# Minibinder design against a bacterial inorganic diphosphatase

The target is a bacterial inorganic diphosphatase.

Target sequence: MDNKLLLAGVISISMLTSTAHAESLGNLAFSDTTPYTSAMTLKDDFTIAGDVDLMAMDAINSNGYANAIIEIPTGTSAKWEVSKEDPSAVYWEYKDGEPRVVNYLGYPGNYGAIPGTALPKELGGDGDPLDVIVLGQALPRGEVVDVRVIGVLKMLDDGEQDDKLVAVLTQDSPFAHIESMQQLDSEFPGVSQIVDTWFANYKGPDGGMEGLGFEDAESALAVLEAAAENFSAMQ

Starting binder sequence: DDDDIDFEEFAELLRKAMADDGVSDEEAEEIIKKYEKAFKRLKKNLGKSPNGKLAARLLILQYRAYRRRRRAQ

Here is the predicted structure of the unmutated complex.
């Protein structure tokens, strides 16, 4: 007797929450309102594009700083990336037929790629650009910024090398004066540990990510050089 | 006994690359002036010696990427 009432109660609760939830998720799940660079325009809900081939830019500028393309702004969870088919565009990656979202805390910095780079196989790469995290407040998606490389987070992803450069803006950031991982750890205790912990765990307990610690700017710039040389050889 | 490269040694390497590309001596010296700040910045970022070789290689790599773009136009 009470099974019908309990089922009606569950159905009512599910219908109320499901209706409001479905409408809210349907509209929000297919729309990402994260700010994007004024150099691009929204082409559809999953694509911004401009007039510049992002990957044809230099890895390092004549001023001695590196370029970083911002794909995923600090604190956001939608996995956007530079399109291999049209590198003037940044698109929301699909996984299992849906726009990909990281099911964890938002990114602990601005995550993106170094243009003009491709990791060689002996460094665990498959020809993708070198990854970078730019510490600080959220930058617009698709923005290309000057950064100082201060180190590299050494990582394994299911046993494959998956290192991330660590960089800072050269101005307009609380980190702009930081020149080394040692200085970062001294002046901003815990920031590097937050980054390491985040990347080690964001795929869950069985995600296969392993942090191996940070190396200095010399090591990071040597990785940058190797990736830039490999990219140049592919042209 | 110094395996590192200072700015003058870097500048000579860059002059050779620019001469091979047909860059005039006047233009070459202007470009070299621009790279001096970058070389010093990279050496500071890389810490203590010997690290001038990495700084020089990075900037020569950047110069050659720039020249390839100019030749393609």
């Amino acid at each position: 007797m009470d099974n019908k009432l309990l089922l009606a109660g569950v159905i009512s609760i599910s219908m109320l929450t499901s209706t409001a939830h479905a409408e809210s998720l349907g509209n929000l799940a297919f729309s990402d309102t994260t700010p994007y660079t004024s150099a691009m325009t929204l082409k559809d809900d999953f694509t911004i594009a401009g007039d510049v081939d992002l990957m044809a830019m230099d890895a390092i500028n004549s001023n001695g700083y590196a370029n970083a393309i911002i794909e995923i702004p600090t604190g956001t969870s939608a996995k956007w990336e530079v399109s291999k088919e049209d590198p003037s565009a940044v698109y929301w990656e699909y996984k299992d037929g849906e726009p990909r979202v990281v099911n964890y805390l938002g990114y602990p910095g601005n995550y993106g790629a170094i243009p003009g780079t491709a990791l060689p196989k002996e460094l665990g790469g498959d020809g993708d650009p070198l990854d970078v995290i730019v510490l600080g407040q959220a930058l617009p998606r698709g923005e290309v910024v000057d950064v100082r490389v201060i180190g590299v987070l050494k990582m394994l992803d299911d046993g494959e090398q998956d290192d991330k450069l660590v960089a800072v803006l050269t101005q307009d950031s609380p980190f702009a004066h930081i020149e080394s991982m040692q200085q970062l750890d001294s002046e901003f205790p815990g920031v590097s540990q937050i980054v390491d912990t985040w990347f080690a765990n964001y795929k869950g307990p069985d995600g296969g990510m392993e942090g191996l610690g940070f190396e200095d700017a010399e090591s990071a710039l040597a990785v940058l050089e190797a990736a830039a040389e490999n990219f140049s050889a592919m042209q | 006994d110094d395996d590192d490269i200072d700015f003058e040694e870097f500048a000579e390497l860059l002059r050779k690359a620019m001469a091979d590309d047909g860059v005039s001596d006047e233009e070459a010296e202007e470009i070299i002036k621009k790279y001096e700040k970058a070389f010093k910045r990279l050496k500071k970022n890389l810490g203590k010696s010997p690290n001038g070789k990495l700084a020089a290689r990075l900037l020569i790599l950047q110069y050659r990427a720039y020249r390839r773009r100019r030749r393609a136009q």

All structures here are computed models, and every effect on binding is a prediction that no experiment has tested.

## Helix 3 around target Ile60

Round 1 makes the swap Q62I in binder helix 3, and predicted affinity decreases. The binder's Gln62 hydrogen-bonds to target Asp58 and lies against the loop residues Ile60, Asn61 and Ser62. Isoleucine is branched and its side chain cannot form hydrogen bonds, so it may suit this largely polar loop poorly. The variant has no reliable docked model to confirm this, and the starting design remains the parent sequence.

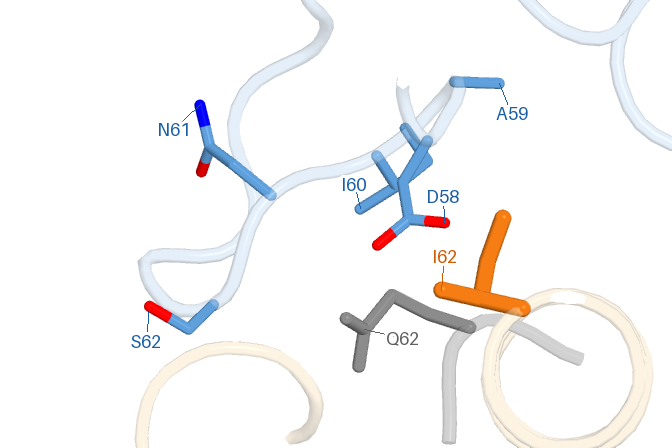
Q62I beside target Asp58, Ile60, Asn61 and Ser62, with the old side chain in gray, the new one in orange and target residues in blue. Each close-up shows one of several predicted models, with close polar atoms joined by dashes; a bond that most other predictions lack is treated as absent in the text.

In round 2, the L58E/R68S variant is predicted to bind worse. Both positions are in helix 3, where Leu58 rests against target Ile60, Leu221 and Glu225, and Arg68 hydrogen-bonds to target Ser232. The swaps put a charge into a mostly hydrophobic contact and shorten a hydrogen-bond donor. The variant's placement is uncertain and either change could be responsible. Neither is kept.

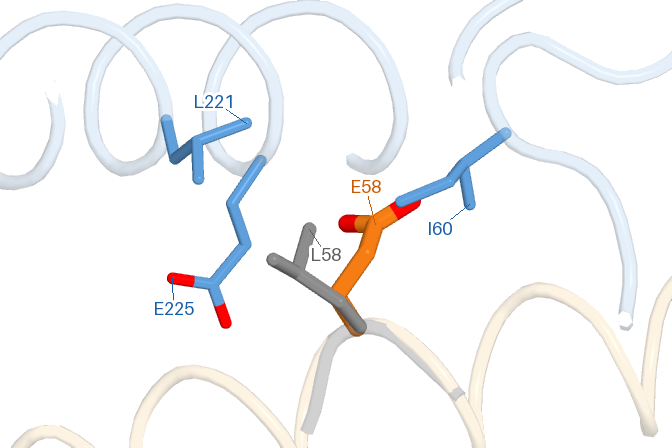
L58E near target Ile60, Leu221 and Glu225, with the variant overlaid on the earlier design's pose.

## Helices 2 and 3 near target Arg148, Gly64 and Glu225

Round 3 introduces N45Q in helix 2, and predicted affinity increases. Asn45 lies against Arg148 on a target strand and hydrogen-bonds to the backbone of Val149. Glutamine keeps these interactions and, being one methylene longer, also reaches target Glu179, touching it and bonding to its backbone. Bridging the two backbone segments plausibly outweighs the accompanying loss of the salt bridge from binder Lys44 to Glu179. Gln45 enters the parent sequence.

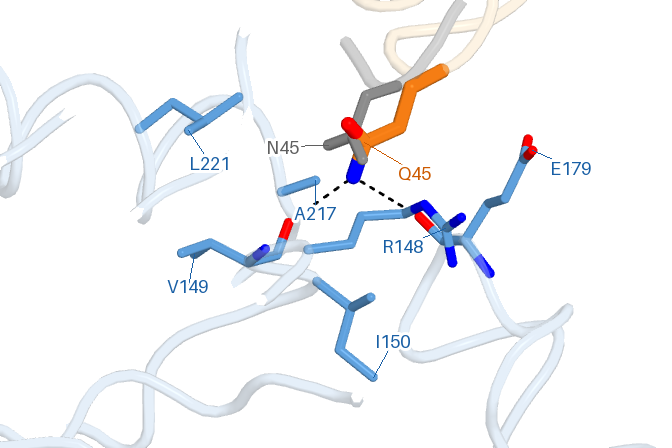
N45Q near target Arg148, Val149 and Glu179.

With R41W/L54R in round 4, predicted affinity decreases sharply. In helix 2, Arg41 hydrogen-bonds to target Tyr65 and the backbone of Gly64, although it sits close to the like charge of target Arg148. In helix 3, Leu54 contacts target Glu218, Leu221 and Glu225. Tryptophan may be too bulky for the first site, and arginine may give up useful hydrophobic contact at the second. No dependable pose emerges, and the two effects cannot be separated. The pair is discarded.

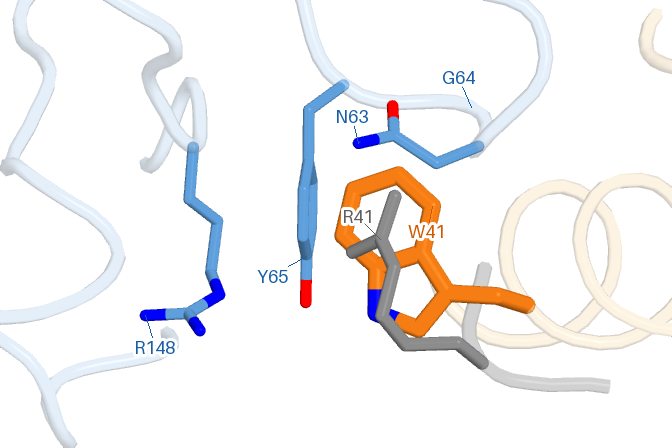
R41W near target Asn63, Gly64, Tyr65 and Arg148.

Round 5 combines R57P/R68L, both in helix 3, and the design is predicted to bind worse. Pro57 still touches target Glu225 but cannot form the salt bridge that Arg57 makes, and proline tends to distort a helix. Leu68 loses the hydrogen bond to target Ser232 and finds no lasting partner. A new salt bridge from binder Arg64 to target Glu229 apparently does not compensate. Both arginines stay, though their individual contributions are unresolved.

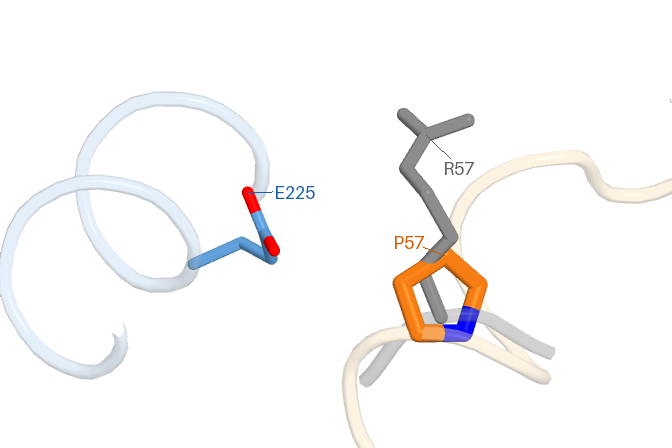
R57P beside target Glu225.

Predicted affinity also decreases with L59H in round 6. Leu59, in helix 3, only grazes target Ser62 and Gly64, and histidine grazes only Gly64. Such a small change in contacts does not explain the result. Leucine may help the binder's own helices hold together, and it remains in the parent sequence.

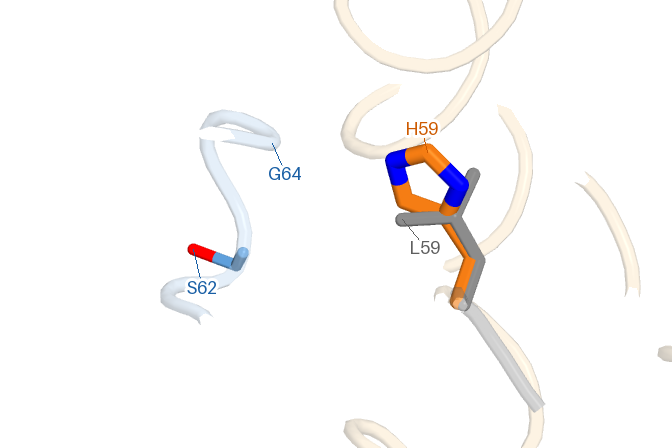
L59H near target Ser62 and Gly64.

Round 7 tests L58E alone, and this variant is predicted to bind far worse. Leu58 spans target Ile60 and Leu221 and also touches Glu225, whereas the glutamate variant cannot be placed with confidence. A carboxylate here would probably be partly buried against hydrophobic side chains and repelled by the acidic target helix. This swap could therefore account for the decline in round 2, although the parent sequence differs. Leu58 is retained.

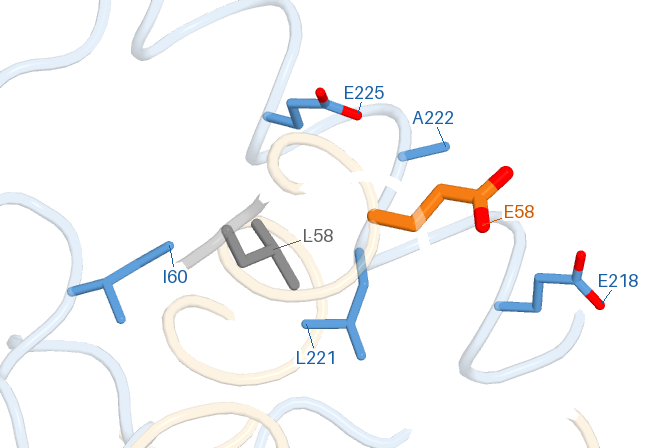
L58E near target Ile60, Glu218, Leu221 and Glu225, with the variant overlaid on the earlier design's pose.

## Helix 2 beside target Val149 and Tyr65

In round 8, Q45H gives a design that is predicted to bind worse. Histidine preserves the glutamine's hydrogen bonds to the backbone of target Val149 and Glu179, still touches Arg148 and adds contact with Ala217, so the local interactions offer no clear explanation. Elsewhere, binder Leu58 loses contact with target Ile60 while binder Leu42 gains one with Gly64. The rigid ring may shift how the binder sits. Gln45 stays.

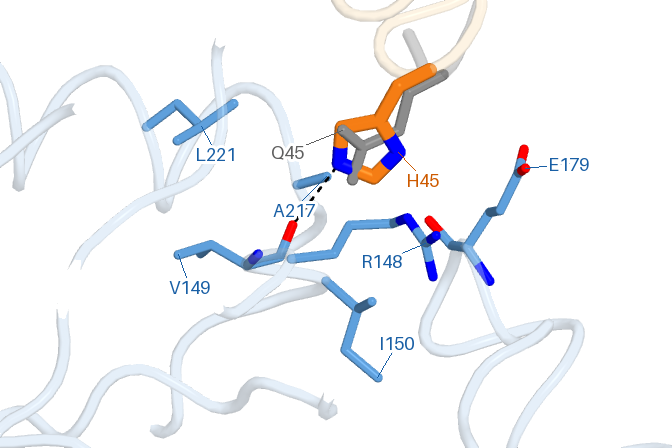
Q45H near target Arg148, Val149, Glu179 and Ala217.

Round 9 makes the single swap R41I, and predicted affinity decreases. Isoleucine still lies against target Tyr65 and removes the positive charge near Arg148, but it gives up the hydrogen bonds to Tyr65 and the Gly64 backbone. Binder Gln45 also loses its bond to the backbone of target Glu179, although the Lys44 salt bridge returns. Hydrogen bonding at position 41 appears to matter more than relief of charge repulsion. The swap is not kept.

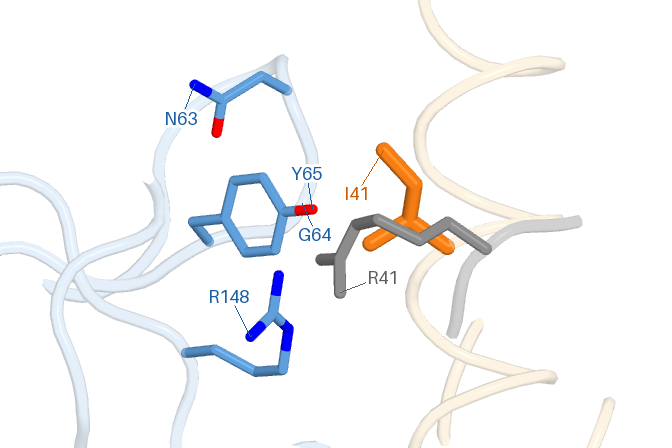
R41I near target Gly64, Tyr65 and Arg148.

## The target loop from Ile60 to Gly64

The Q62S variant of round 10 is predicted to bind better. In the current parent sequence, Gln62 merely rests against target Asn61 and Ser62. The shorter serine hydrogen-bonds to the backbone of target Ile60, Asn61 and Ser62 and sits against Ile60. Together with round 1, this suggests that the loop favors a small polar group able to approach its main chain. Serine is carried forward.

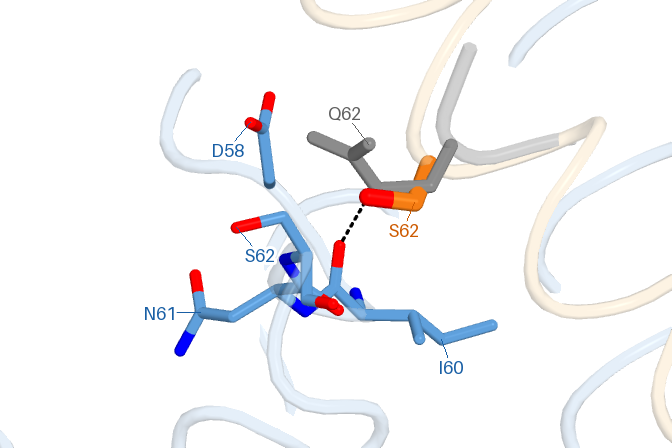
Q62S beside target Ile60, Asn61 and Ser62.

Round 11 brings A38G/P50G, and predicted affinity increases. Ala38, in helix 2, contacts target Asn63, whereas glycine only brushes Ser62, Asn63 and Gly64. Position 50 lies in a binder loop and has no persistent target contact with either residue. Binder Leu42 and Leu59 gain contacts with target Gly64 and Ser62, respectively, while binder Ser62 loses its bond to the Asn61 backbone. Removing the methyl group may allow a closer approach, or a more flexible loop may let the helices adjust. Neither swap is isolated, and both join the parent sequence.

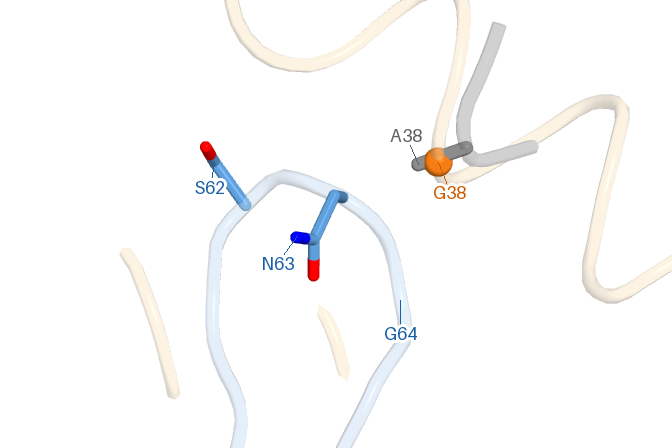
A38G beside target Ser62, Asn63 and Gly64.

## Helix 1 and the faces of helices 2 and 3

Predicted affinity is essentially unchanged by K16E in round 12. Neither lysine nor glutamate at this helix 1 position holds any contact with the target, which probably explains why reversing the charge matters so little. Binder Leu46 loses contact with target Leu221 without evident cost. The parent sequence keeps Lys16.

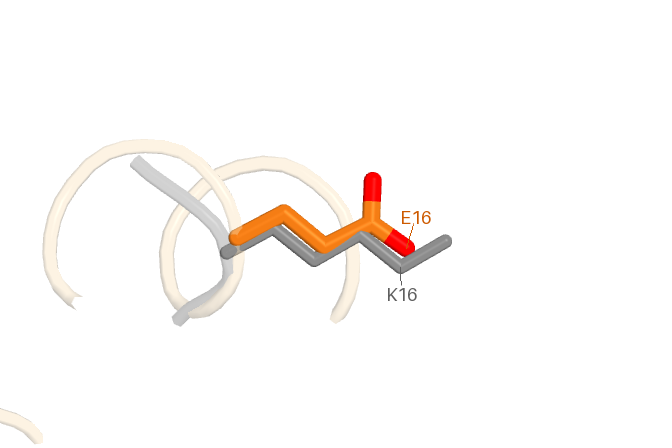
K16E, with no target residue close enough to be drawn.

In round 13, the R41N/R67L design is predicted to bind better. Arg41 at this stage hydrogen-bonds to the backbone of target Asn63 and Gly64 and lies against Tyr65, still near Arg148. Asn41 keeps the Asn63 bond and the Tyr65 contact, trades the Gly64 bond for one to Tyr65, and carries no charge. Binder Gly38 gains a main-chain hydrogen bond with target Ser62, and Lys44 pairs with target Glu179.

Unlike isoleucine, asparagine removes the repulsion while preserving hydrogen bonds, a plausible source of the gain. Position 67, in helix 3, makes no sustained target contact before or after, but an indirect contribution cannot be excluded. Both swaps are carried forward.

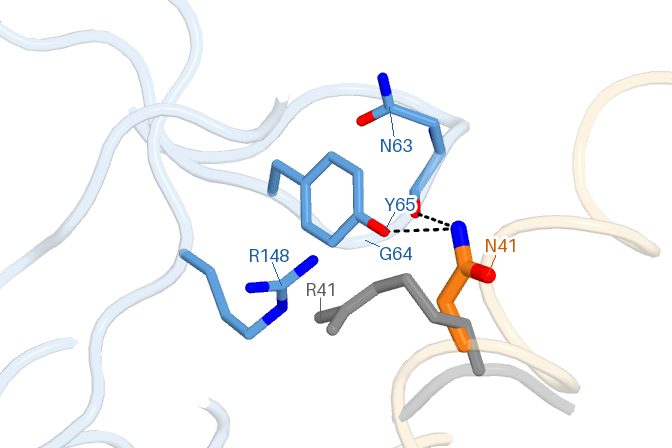
R41N near target Asn63, Gly64, Tyr65 and Arg148.

Round 14 applies G38A/R57K, and predicted affinity decreases steeply. Ala38 only skims the target loop and lacks the main-chain bond that Gly38 makes to Ser62. Lys57 still touches target Glu225, but the salt bridge is gone despite the conserved charge. Binder Asn41 also loses its bond to target Tyr65, and Gln45 separates from target Glu179. These scattered losses suggest that the binder shifts as a whole, though the cause cannot be assigned to one swap. Neither is kept.

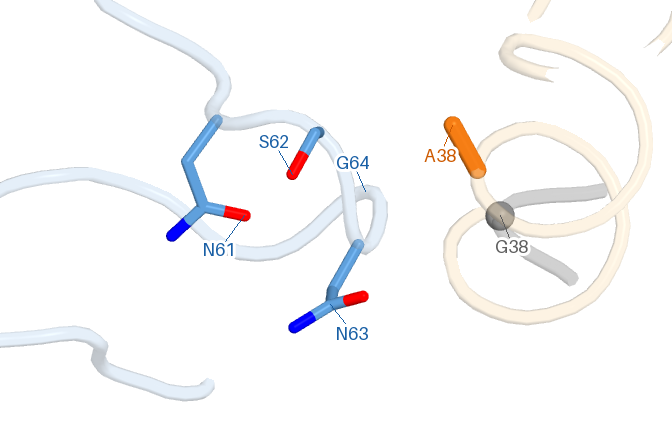
G38A beside target Asn61, Ser62, Asn63 and Gly64.

With Q45A in round 15, the binder is predicted to bind worse. Alanine makes only marginal contact with target Glu179 and Ala217, giving up glutamine's contact with Arg148 and its hydrogen bonds to the Val149 and Glu179 backbone. Binder Lys34 and Gly38 also lose their interactions with target Ser62. The decline fits a need for a polar side chain long enough to bridge this site, and Gln45 remains.

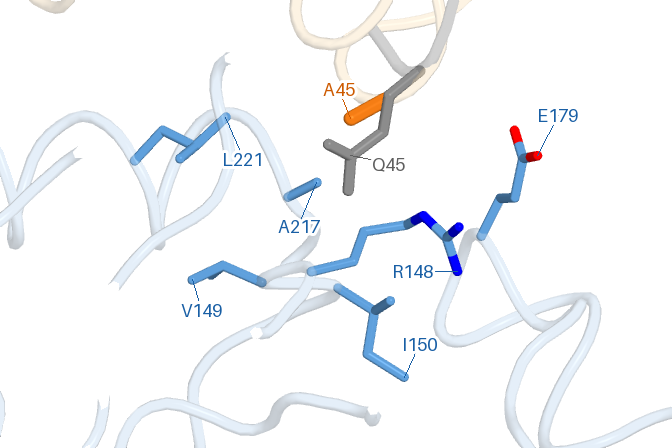
Q45A near target Arg148, Val149, Glu179 and Ala217.

## The resulting interface

The best design is the one from round 13, carrying A38G/R41N/N45Q/P50G/Q62S/R67L. It is predicted to bind far better than the starting design, and its interface is modeled with confidence.

Final binder sequence: DDDDIDFEEFAELLRKAMADDGVSDEEAEEIIKKYEKGFKNLKKQLGKSGNGKLAARLLILSYRAYLRRRRAQ

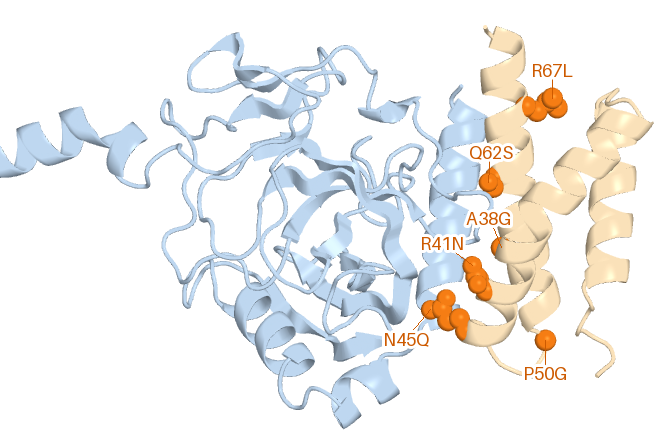
The whole final complex, with the target in pale blue, the binder in pale orange and the side chains that differ from the start as orange spheres.

The predictions favor a binder that combines hydrogen bonds to the target's backbone with a compact hydrophobic contact. The clearest support comes from single swaps at binder positions 45, 58 and 62. Position 45 favors glutamine, which bridges target Val149 and Glu179, over asparagine, histidine or alanine. Position 58 favors leucine against target Ile60 and Leu221, and position 62 favors a small polar serine beside the Ile60 backbone.

Other preferences rest partly or wholly on paired swaps and are less certain. These are a neutral hydrogen-bonding asparagine at 41 facing target Asn63 and Tyr65, glycine at 38 close to target Ser62, leucine at 54 on target Leu221, and arginines at 57 and 68 reaching target Glu225 and Ser232. Salt bridges from binder Lys44 to target Glu179 and from binder Arg69 to target Asp58 add to the modeled interface, but neither position is varied.

The predictions argue against an acidic residue at 58, isoleucine at 41 or 62, and histidine in place of Leu59. Replacing Arg57 also warrants caution, since both variants that do so, even with lysine, lose the salt bridge and are predicted to bind worse.